# Lecture Notes: Antibody Mutations Against a PII-Family Nitrogen Regulator

The target is a P-II family nitrogen regulator from Eubacteriales, which may be one domain of the full sequence: MKFLTLIAGRKHKDVLLNALFKAGGRLINIVYGRGSVKSSYIKDVLGLVPEENKVVITCLLPGEKSDAVLNMLVSKFNFNKPNTGIAFIIPVEKLSF

The starting antibody, with heavy and light chains each numbered sequentially from their first residue: VH: EVQLQQSGAELVKPGASVKLSCTASGFTFTDHDMHWVKQRPEQGLEWIGRIDPEDDDTKYDPKFQGKATITADTSSNSAYLQLSSLTSEDTAVYYCSRDNDKSPLVYWGQGTLVTVSA VL: DIQMTQSPSSLSASLGGKVTITCKASQDILSFLAWYQHKPGKGPRLLIHYSDTLAPGIPSRFSGSGSGRDYSFSISNLEPEDIATYYCLQDYDLGTFGGGTKLEIK

Structures and binding effects alike are computed from models here, and no experiment has tested them.

## Light S31A

The first candidate changes one residue in CDR-L1 of the light chain. In the parent, the small polar side chain of light S31 rests against target K22, a helix residue. The mutation to alanine removes its hydroxyl group.

The mutation is predicted to be harmless, with affinity about level, so the parent stays. A31 still rests against K22. The hydroxyl probably contributes little, since the contact survives without it.

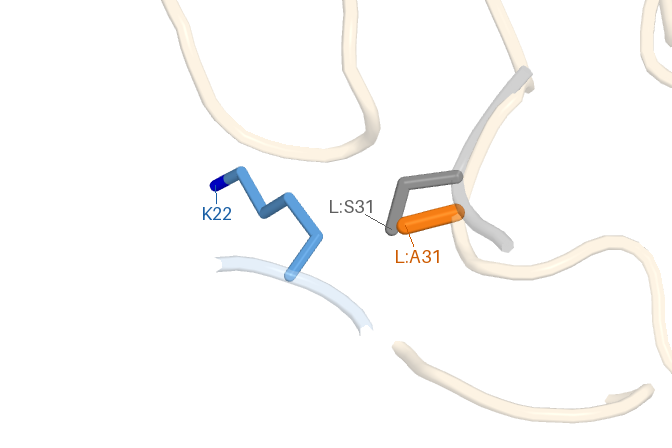
Close-up of light S31A near target K22, with the old side chain in gray, the new one in orange and the target in blue. Each close-up shows one of several predicted models, with close polar atoms joined by dashes; the text goes by what most predictions agree on, which may be fewer bonds.

## Heavy D101L, Light D28Q and Light Y92D

This candidate carries three mutations. Heavy D101, in CDR-H3, only grazes target K11 and V15. Light D28, in CDR-L1, forms a salt bridge with K65. Light Y92, in CDR-L3, H-bonds to the backbone of A68 and lies against M72.

Predicted affinity decreases sharply, and the parent is kept. The model gives no reliable placement for the three new side chains, so their contacts cannot be read. One plausible factor is that glutamine has no charge with which to hold K65, but the three mutations arrive together and the loss cannot be assigned to any one of them.

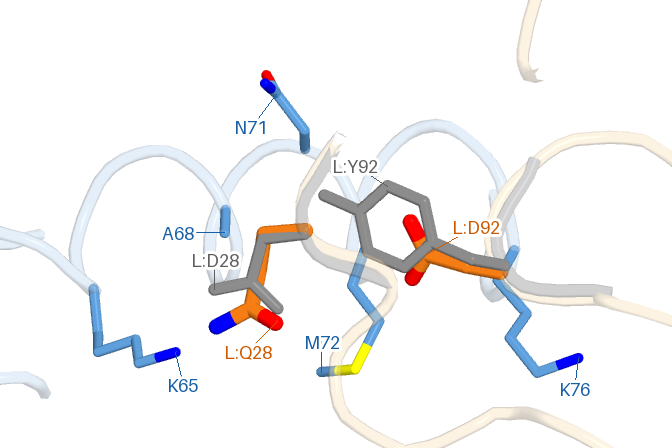
Close-up of light Y92D and light D28Q, laid onto the earlier design's pose, with target K65, A68, N71, M72 and K76.

## Light S31Y

Light S31 is the CDR-L1 residue that touches K22. Here it becomes tyrosine, which is far larger and aromatic.

The predicted effect is neutral, and the parent carries on unchanged. Y31 keeps the contact with K22, while elsewhere light Y92 now touches N71 and light D93 touches S75. These extra contacts bring no predicted benefit. Together with S31A, this suggests that the spot tolerates both small and bulky uncharged side chains.

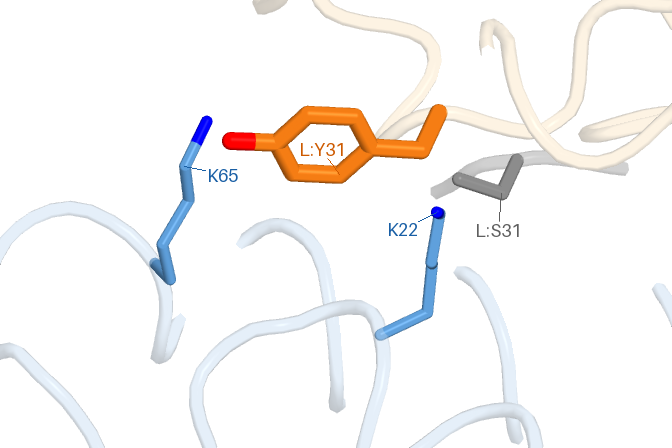
Close-up of light S31Y, with target K22 and K65.

## Light D28K

This candidate isolates position 28 of the light chain. The parent's aspartate makes a salt bridge with target K65, and the mutation replaces its negative charge with a positive one.

The modelled interaction gets much weaker, so the parent is retained. No trustworthy pose emerges for K28. The likely reason is charge: a lysine facing K65 should repel it where aspartate attracts it. This also makes D28Q a reasonable suspect in the earlier triple mutant, though not a proven one.

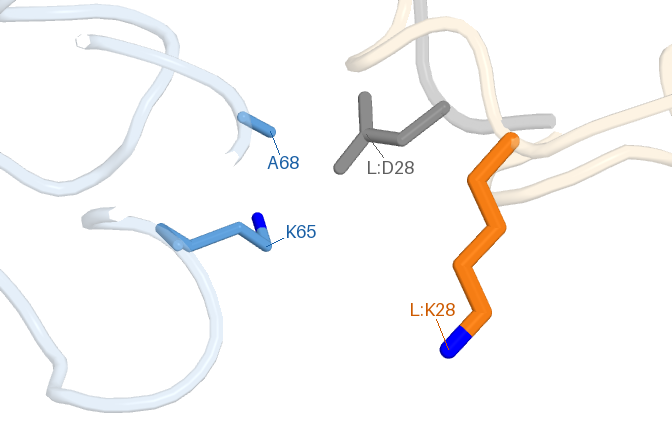
Close-up of light D28K, with target K65 and A68.

## Light Y92T

Light Y92 sits in CDR-L3, where its side chain H-bonds to the backbone of A68 and its ring lies against M72. Threonine is smaller and has no ring.

Predicted affinity holds steady, and the parent remains in place. T92 makes only slight contact with M72, S75 and K76, although light D93 now touches S75. The contacts alone do not explain why so little changes. The tyrosine looks useful in the model, yet its loss is predicted to be affordable.

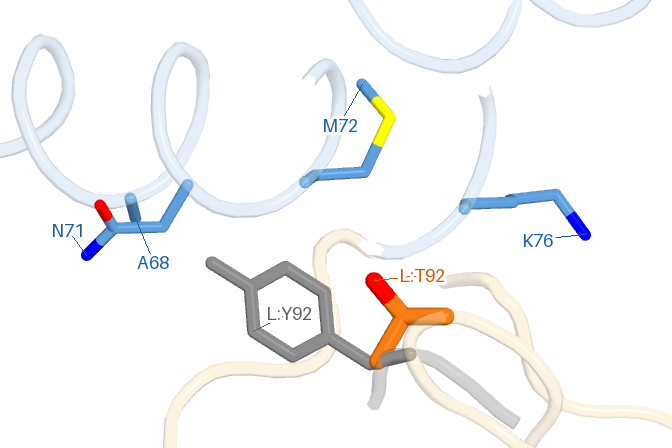
Close-up of light Y92T, with target A68, N71, M72 and K76.

## Light S31E, Light D52L and Light D93F

Three light-chain mutations come together. S31 touches K22, D52 in CDR-L2 makes a salt bridge with the same lysine, and D93 in CDR-L3 makes slight contact with S75. The candidate moves the acid from position 52 to position 31 and places a large aromatic ring at position 93.

The combination is predicted to be very harmful, and the parent is not replaced. None of the three new side chains has a dependable pose. Losing the acid at position 52 may hurt, or the bulky F93 may fit poorly, but nothing here separates these possibilities.

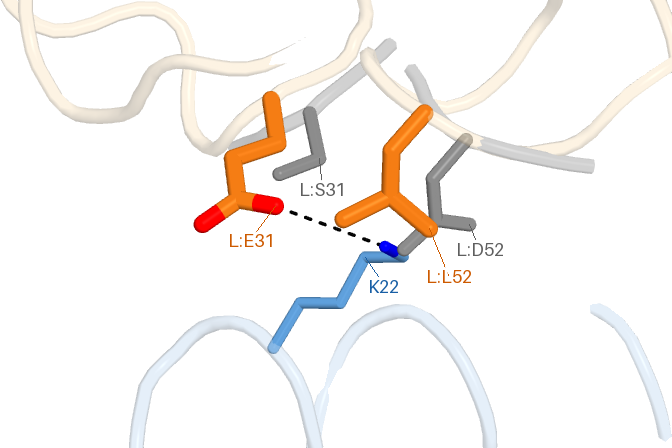
Close-up of light S31E and light D52L, with target K22.

## Light L30R

Light L30, in CDR-L1, is a greasy side chain set against A23, A68, V69 and M72 on the target's helices. The mutation introduces a long, positively charged arginine.

The predicted effect is strongly negative, and the parent stands. R30 cannot be placed with confidence. The probable reason is that a charged group is a poor match for a largely hydrophobic patch, which suits leucine well.

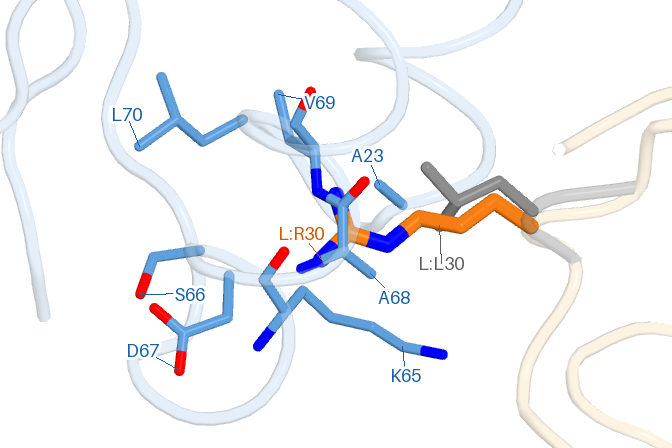
Close-up of light L30R, laid onto the earlier design's pose, with target A23, K65, S66, D67, A68, V69 and L70.

## Heavy D57E

Heavy D57, in CDR-H2, makes a salt bridge with K81, a target loop residue. Glutamate carries the same negative charge on a side chain one carbon longer.

This mutation is predicted to make no real difference, and the parent goes forward as before. E57 keeps the salt bridge and adds an H-bond to N78. Preserving the charge probably preserves the main interaction, while the extra H-bond brings no predicted gain.

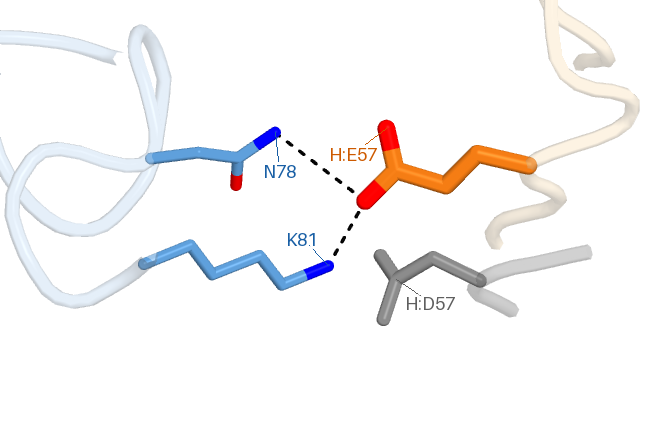
Close-up of heavy D57E, with target N78 and K81.

## Heavy D31W, Heavy K102I and Light S51Q

This candidate spreads its mutations over both chains. The backbone of heavy D31, in CDR-H1, H-bonds to K11. Heavy K102, in CDR-H3, lightly touches D14 and V15, and light S51, in CDR-L2, lightly touches K22. They become tryptophan, isoleucine and glutamine.

Predicted affinity falls by a large margin, so the parent is unchanged. The new side chains have no reliable poses. The bulk of W31 might disturb the loop, and I102 gives up a positive charge near D14, but the responsible mutation cannot be singled out.

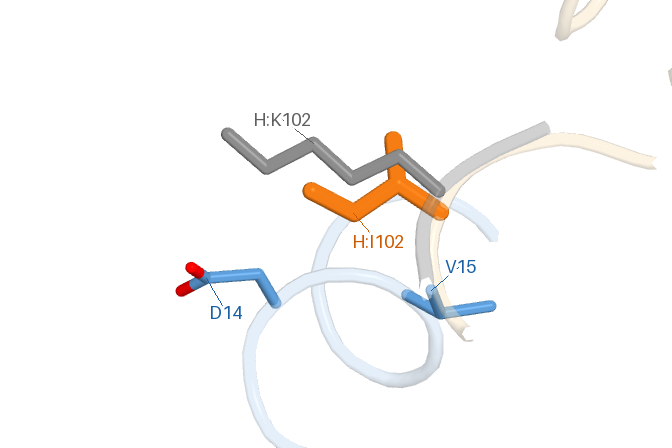
Close-up of heavy K102I, with target D14 and V15.

## Heavy N100L, Heavy S103T and Heavy V106D

All three mutations fall in CDR-H3, at residues with no lasting contact to the target in the parent. N100 becomes hydrophobic, S103 gains a methyl group, and V106 becomes acidic.

The modelled interaction gets stronger, and this candidate becomes the new parent. The mutated residues still make no steady target contact. Instead, heavy D55 gains a salt bridge with K81, heavy D101 an H-bond to H12, and heavy K102 a packing contact with H12. In exchange, heavy K59 loses its H-bond to N78 and light F32 its contact with V15. The benefit may therefore be indirect, through a resettled loop, and it belongs to the trio rather than to any one member.

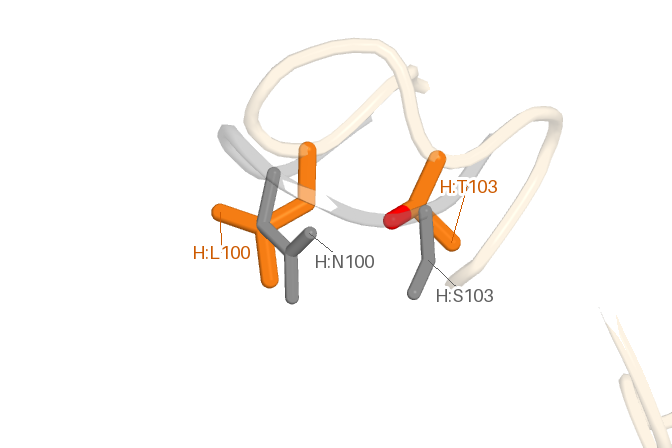
Close-up of heavy N100L and heavy S103T, with no target residue close enough to be drawn.

## Heavy D56G

The next candidate starts from the new parent. Heavy D56, in CDR-H2, has no steady contact with the target, and the mutation to glycine removes its charged side chain entirely.

The change is predicted to be neutral, and the parent holds its place. G56 also lacks a steady contact. With no interaction to lose, the side chain is probably dispensable, even though its neighbors D55 and D57 face a lysine.

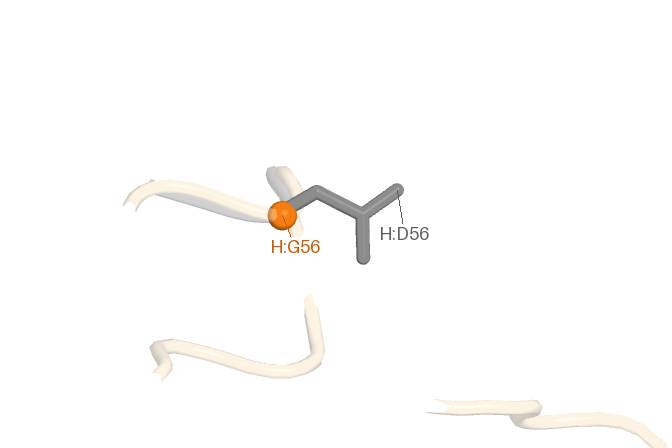
Close-up of heavy D56G, with no target residue close enough to be drawn.

## Heavy P104A

Heavy P104 lies in CDR-H3, close to the loop mutations already carried by the parent, and makes no steady contact with the target. Alanine is smaller and lacks proline's rigid ring.

The mutation is predicted to be helpful, and the candidate becomes the parent from here on. A104 itself still makes no steady contact. Nearby, however, heavy K102 now packs on K76 and forms a backbone H-bond to it, and heavy D57 gains an H-bond to N78, while D55 loses its salt bridge with K81. A less constrained loop may let K102 settle better, though that is only an inference.

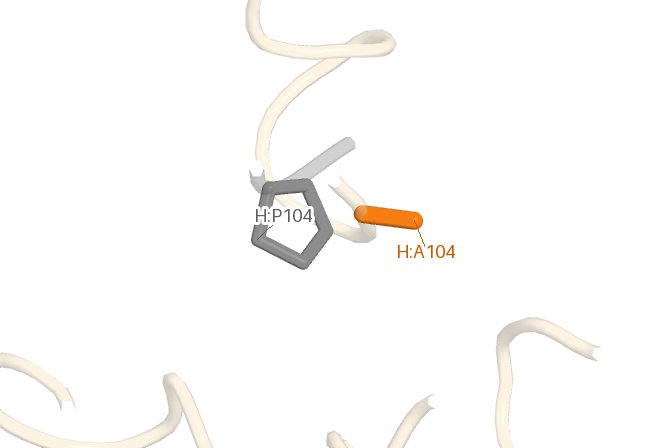
Close-up of heavy P104A, with no target residue close enough to be drawn.

## Light S31D, Light Y50R and Light D52V

Three light-chain mutations surround target K22. In the parent, S31 touches K22 and D52 makes a salt bridge with it. Y50, in CDR-L2, does more: its side chain H-bonds to the backbone of V15 and A19 and packs on N18 and K22, while its own backbone H-bonds to K22.

Predicted affinity barely moves, and the parent is kept. D31 and V52 only graze K22, and R50 retains just an H-bond to N18. Heavy K102 also loses its side-chain H-bond to the backbone of K76. So many lost contacts would suggest a weaker candidate, and the model does not show what compensates for them.

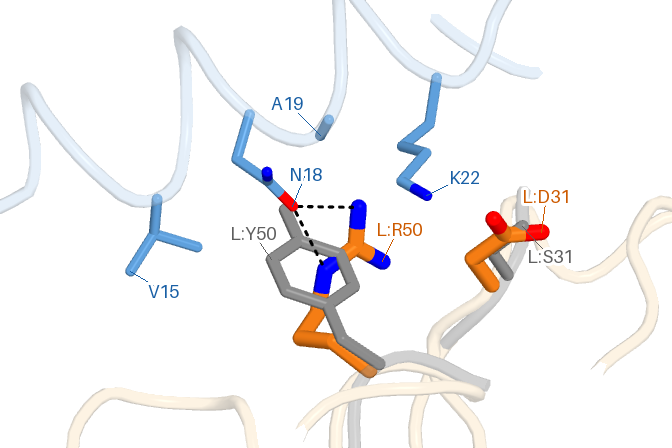
Close-up of light Y50R and light S31D, with target V15, N18, A19 and K22.

## Heavy D57E, in the Current Parent

The aspartate-to-glutamate change returns in a different background. Heavy D57 now makes both an H-bond to N78 and a salt bridge with K81.

Once more the mutation is predicted to be harmless, with no gain to carry forward, so the parent stays. E57 reproduces both interactions. The shared negative charge is the likely reason the two residues are interchangeable.

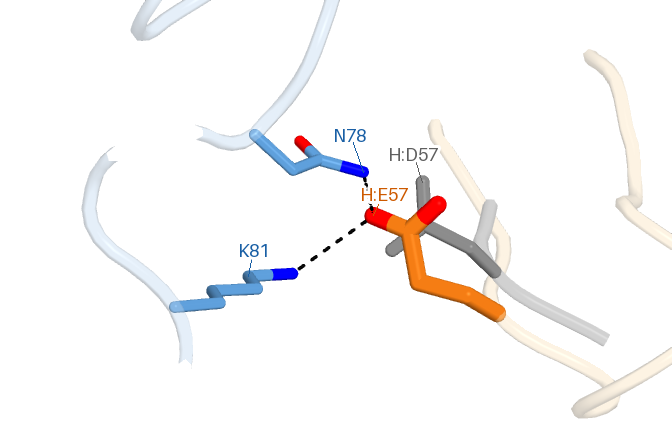
Close-up of heavy D57E in the current parent, with target N78 and K81.

## Heavy D57E, Heavy K102V and Light L30Q

This candidate joins three mutations. D57 makes the two interactions just described. Heavy K102 packs on H12, K76 and F77 and H-bonds to K76 through its backbone and to the backbone of K76 through its side chain. Light L30 fills the greasy patch of A23, A68, V69 and M72.

The modelled interaction becomes far weaker, and the parent survives. E57 keeps its salt bridge but not the H-bond to N78. V102 keeps the backbone H-bond and its contacts with K76 and F77, but loses H12. Q30 H-bonds to the backbone of A68 yet no longer reaches A23 or V69. Elsewhere, light D28 loses its salt bridge with K65. D57E is harmless alone, so suspicion falls on the other two, perhaps on polar Q30 in a hydrophobic patch, but they are not separated.

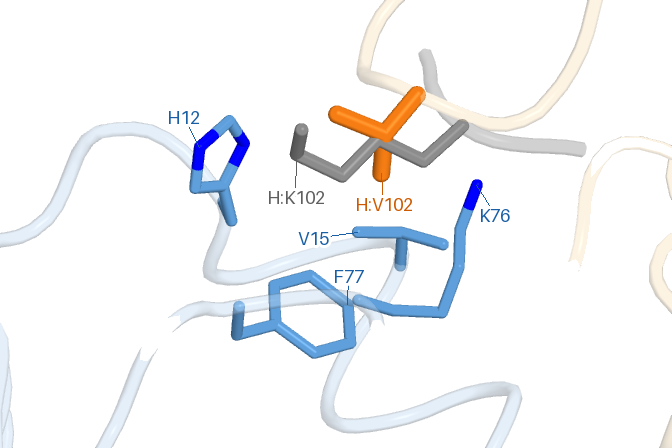
Close-up of heavy K102V, with target H12, V15, K76 and F77.

## The Best Design

The best design is the last parent, carrying heavy N100L, S103T, P104A and V106D. Its predicted affinity is much higher than that of the starting antibody, and confidence in its modelled interface is moderate.

Final antibody, heavy and light chains: VH: EVQLQQSGAELVKPGASVKLSCTASGFTFTDHDMHWVKQRPEQGLEWIGRIDPEDDDTKYDPKFQGKATITADTSSNSAYLQLSSLTSEDTAVYYCSRDLDKTALDYWGQGTLVTVSA VL: DIQMTQSPSSLSASLGGKVTITCKASQDILSFLAWYQHKPGKGPRLLIHYSDTLAPGIPSRFSGSGSGRDYSFSISNLEPEDIATYYCLQDYDLGTFGGGTKLEIK

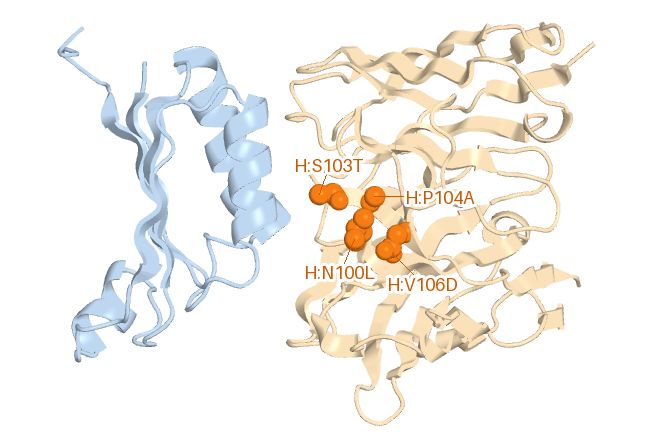
The whole final complex, with the target in pale blue, the binder in pale orange and the side chains that differ from the start as orange spheres.

## What This Target Wants from a Binder

The predictions favor a binder that offers acids to the target's lysines and a greasy side chain to its helical patch. The clearest charge lesson is light 28: aspartate pairs with K65, and lysine there is predicted to be very harmful. At heavy 57, either aspartate or glutamate serves K81, so the charge appears to matter more than the length. Light D91 with K76 and heavy E54 with K11 fit the same pattern in the final model, but neither is tested by mutation.

Light 30 calls for a hydrophobic residue such as leucine against A23, A68, V69 and M72. Arginine is predicted to be very harmful, and glutamine appears only within a harmful combination.

Around K22 the requirements are looser. Light 31 accepts alanine or tyrosine, and light S31D, Y50R and D52V together are predicted to cost little. The salt bridge from D52 is therefore not clearly essential. Light Y92 can become threonine without predicted loss, despite its contacts.

In CDR-H3, the predictions favor the combined N100L, S103T and V106D, followed by P104A, although these residues touched nothing steadily when they were introduced. Loop residues behind the interface thus deserve attention, perhaps because they help position K102 near H12 and K76. Keeping lysine at 102 is the cautious choice, since isoleucine and valine appear only in harmful combinations.

Above all, the predictions advise against placing positive charge opposite K65 or in the greasy patch, and against judging a mutation by its contact list alone.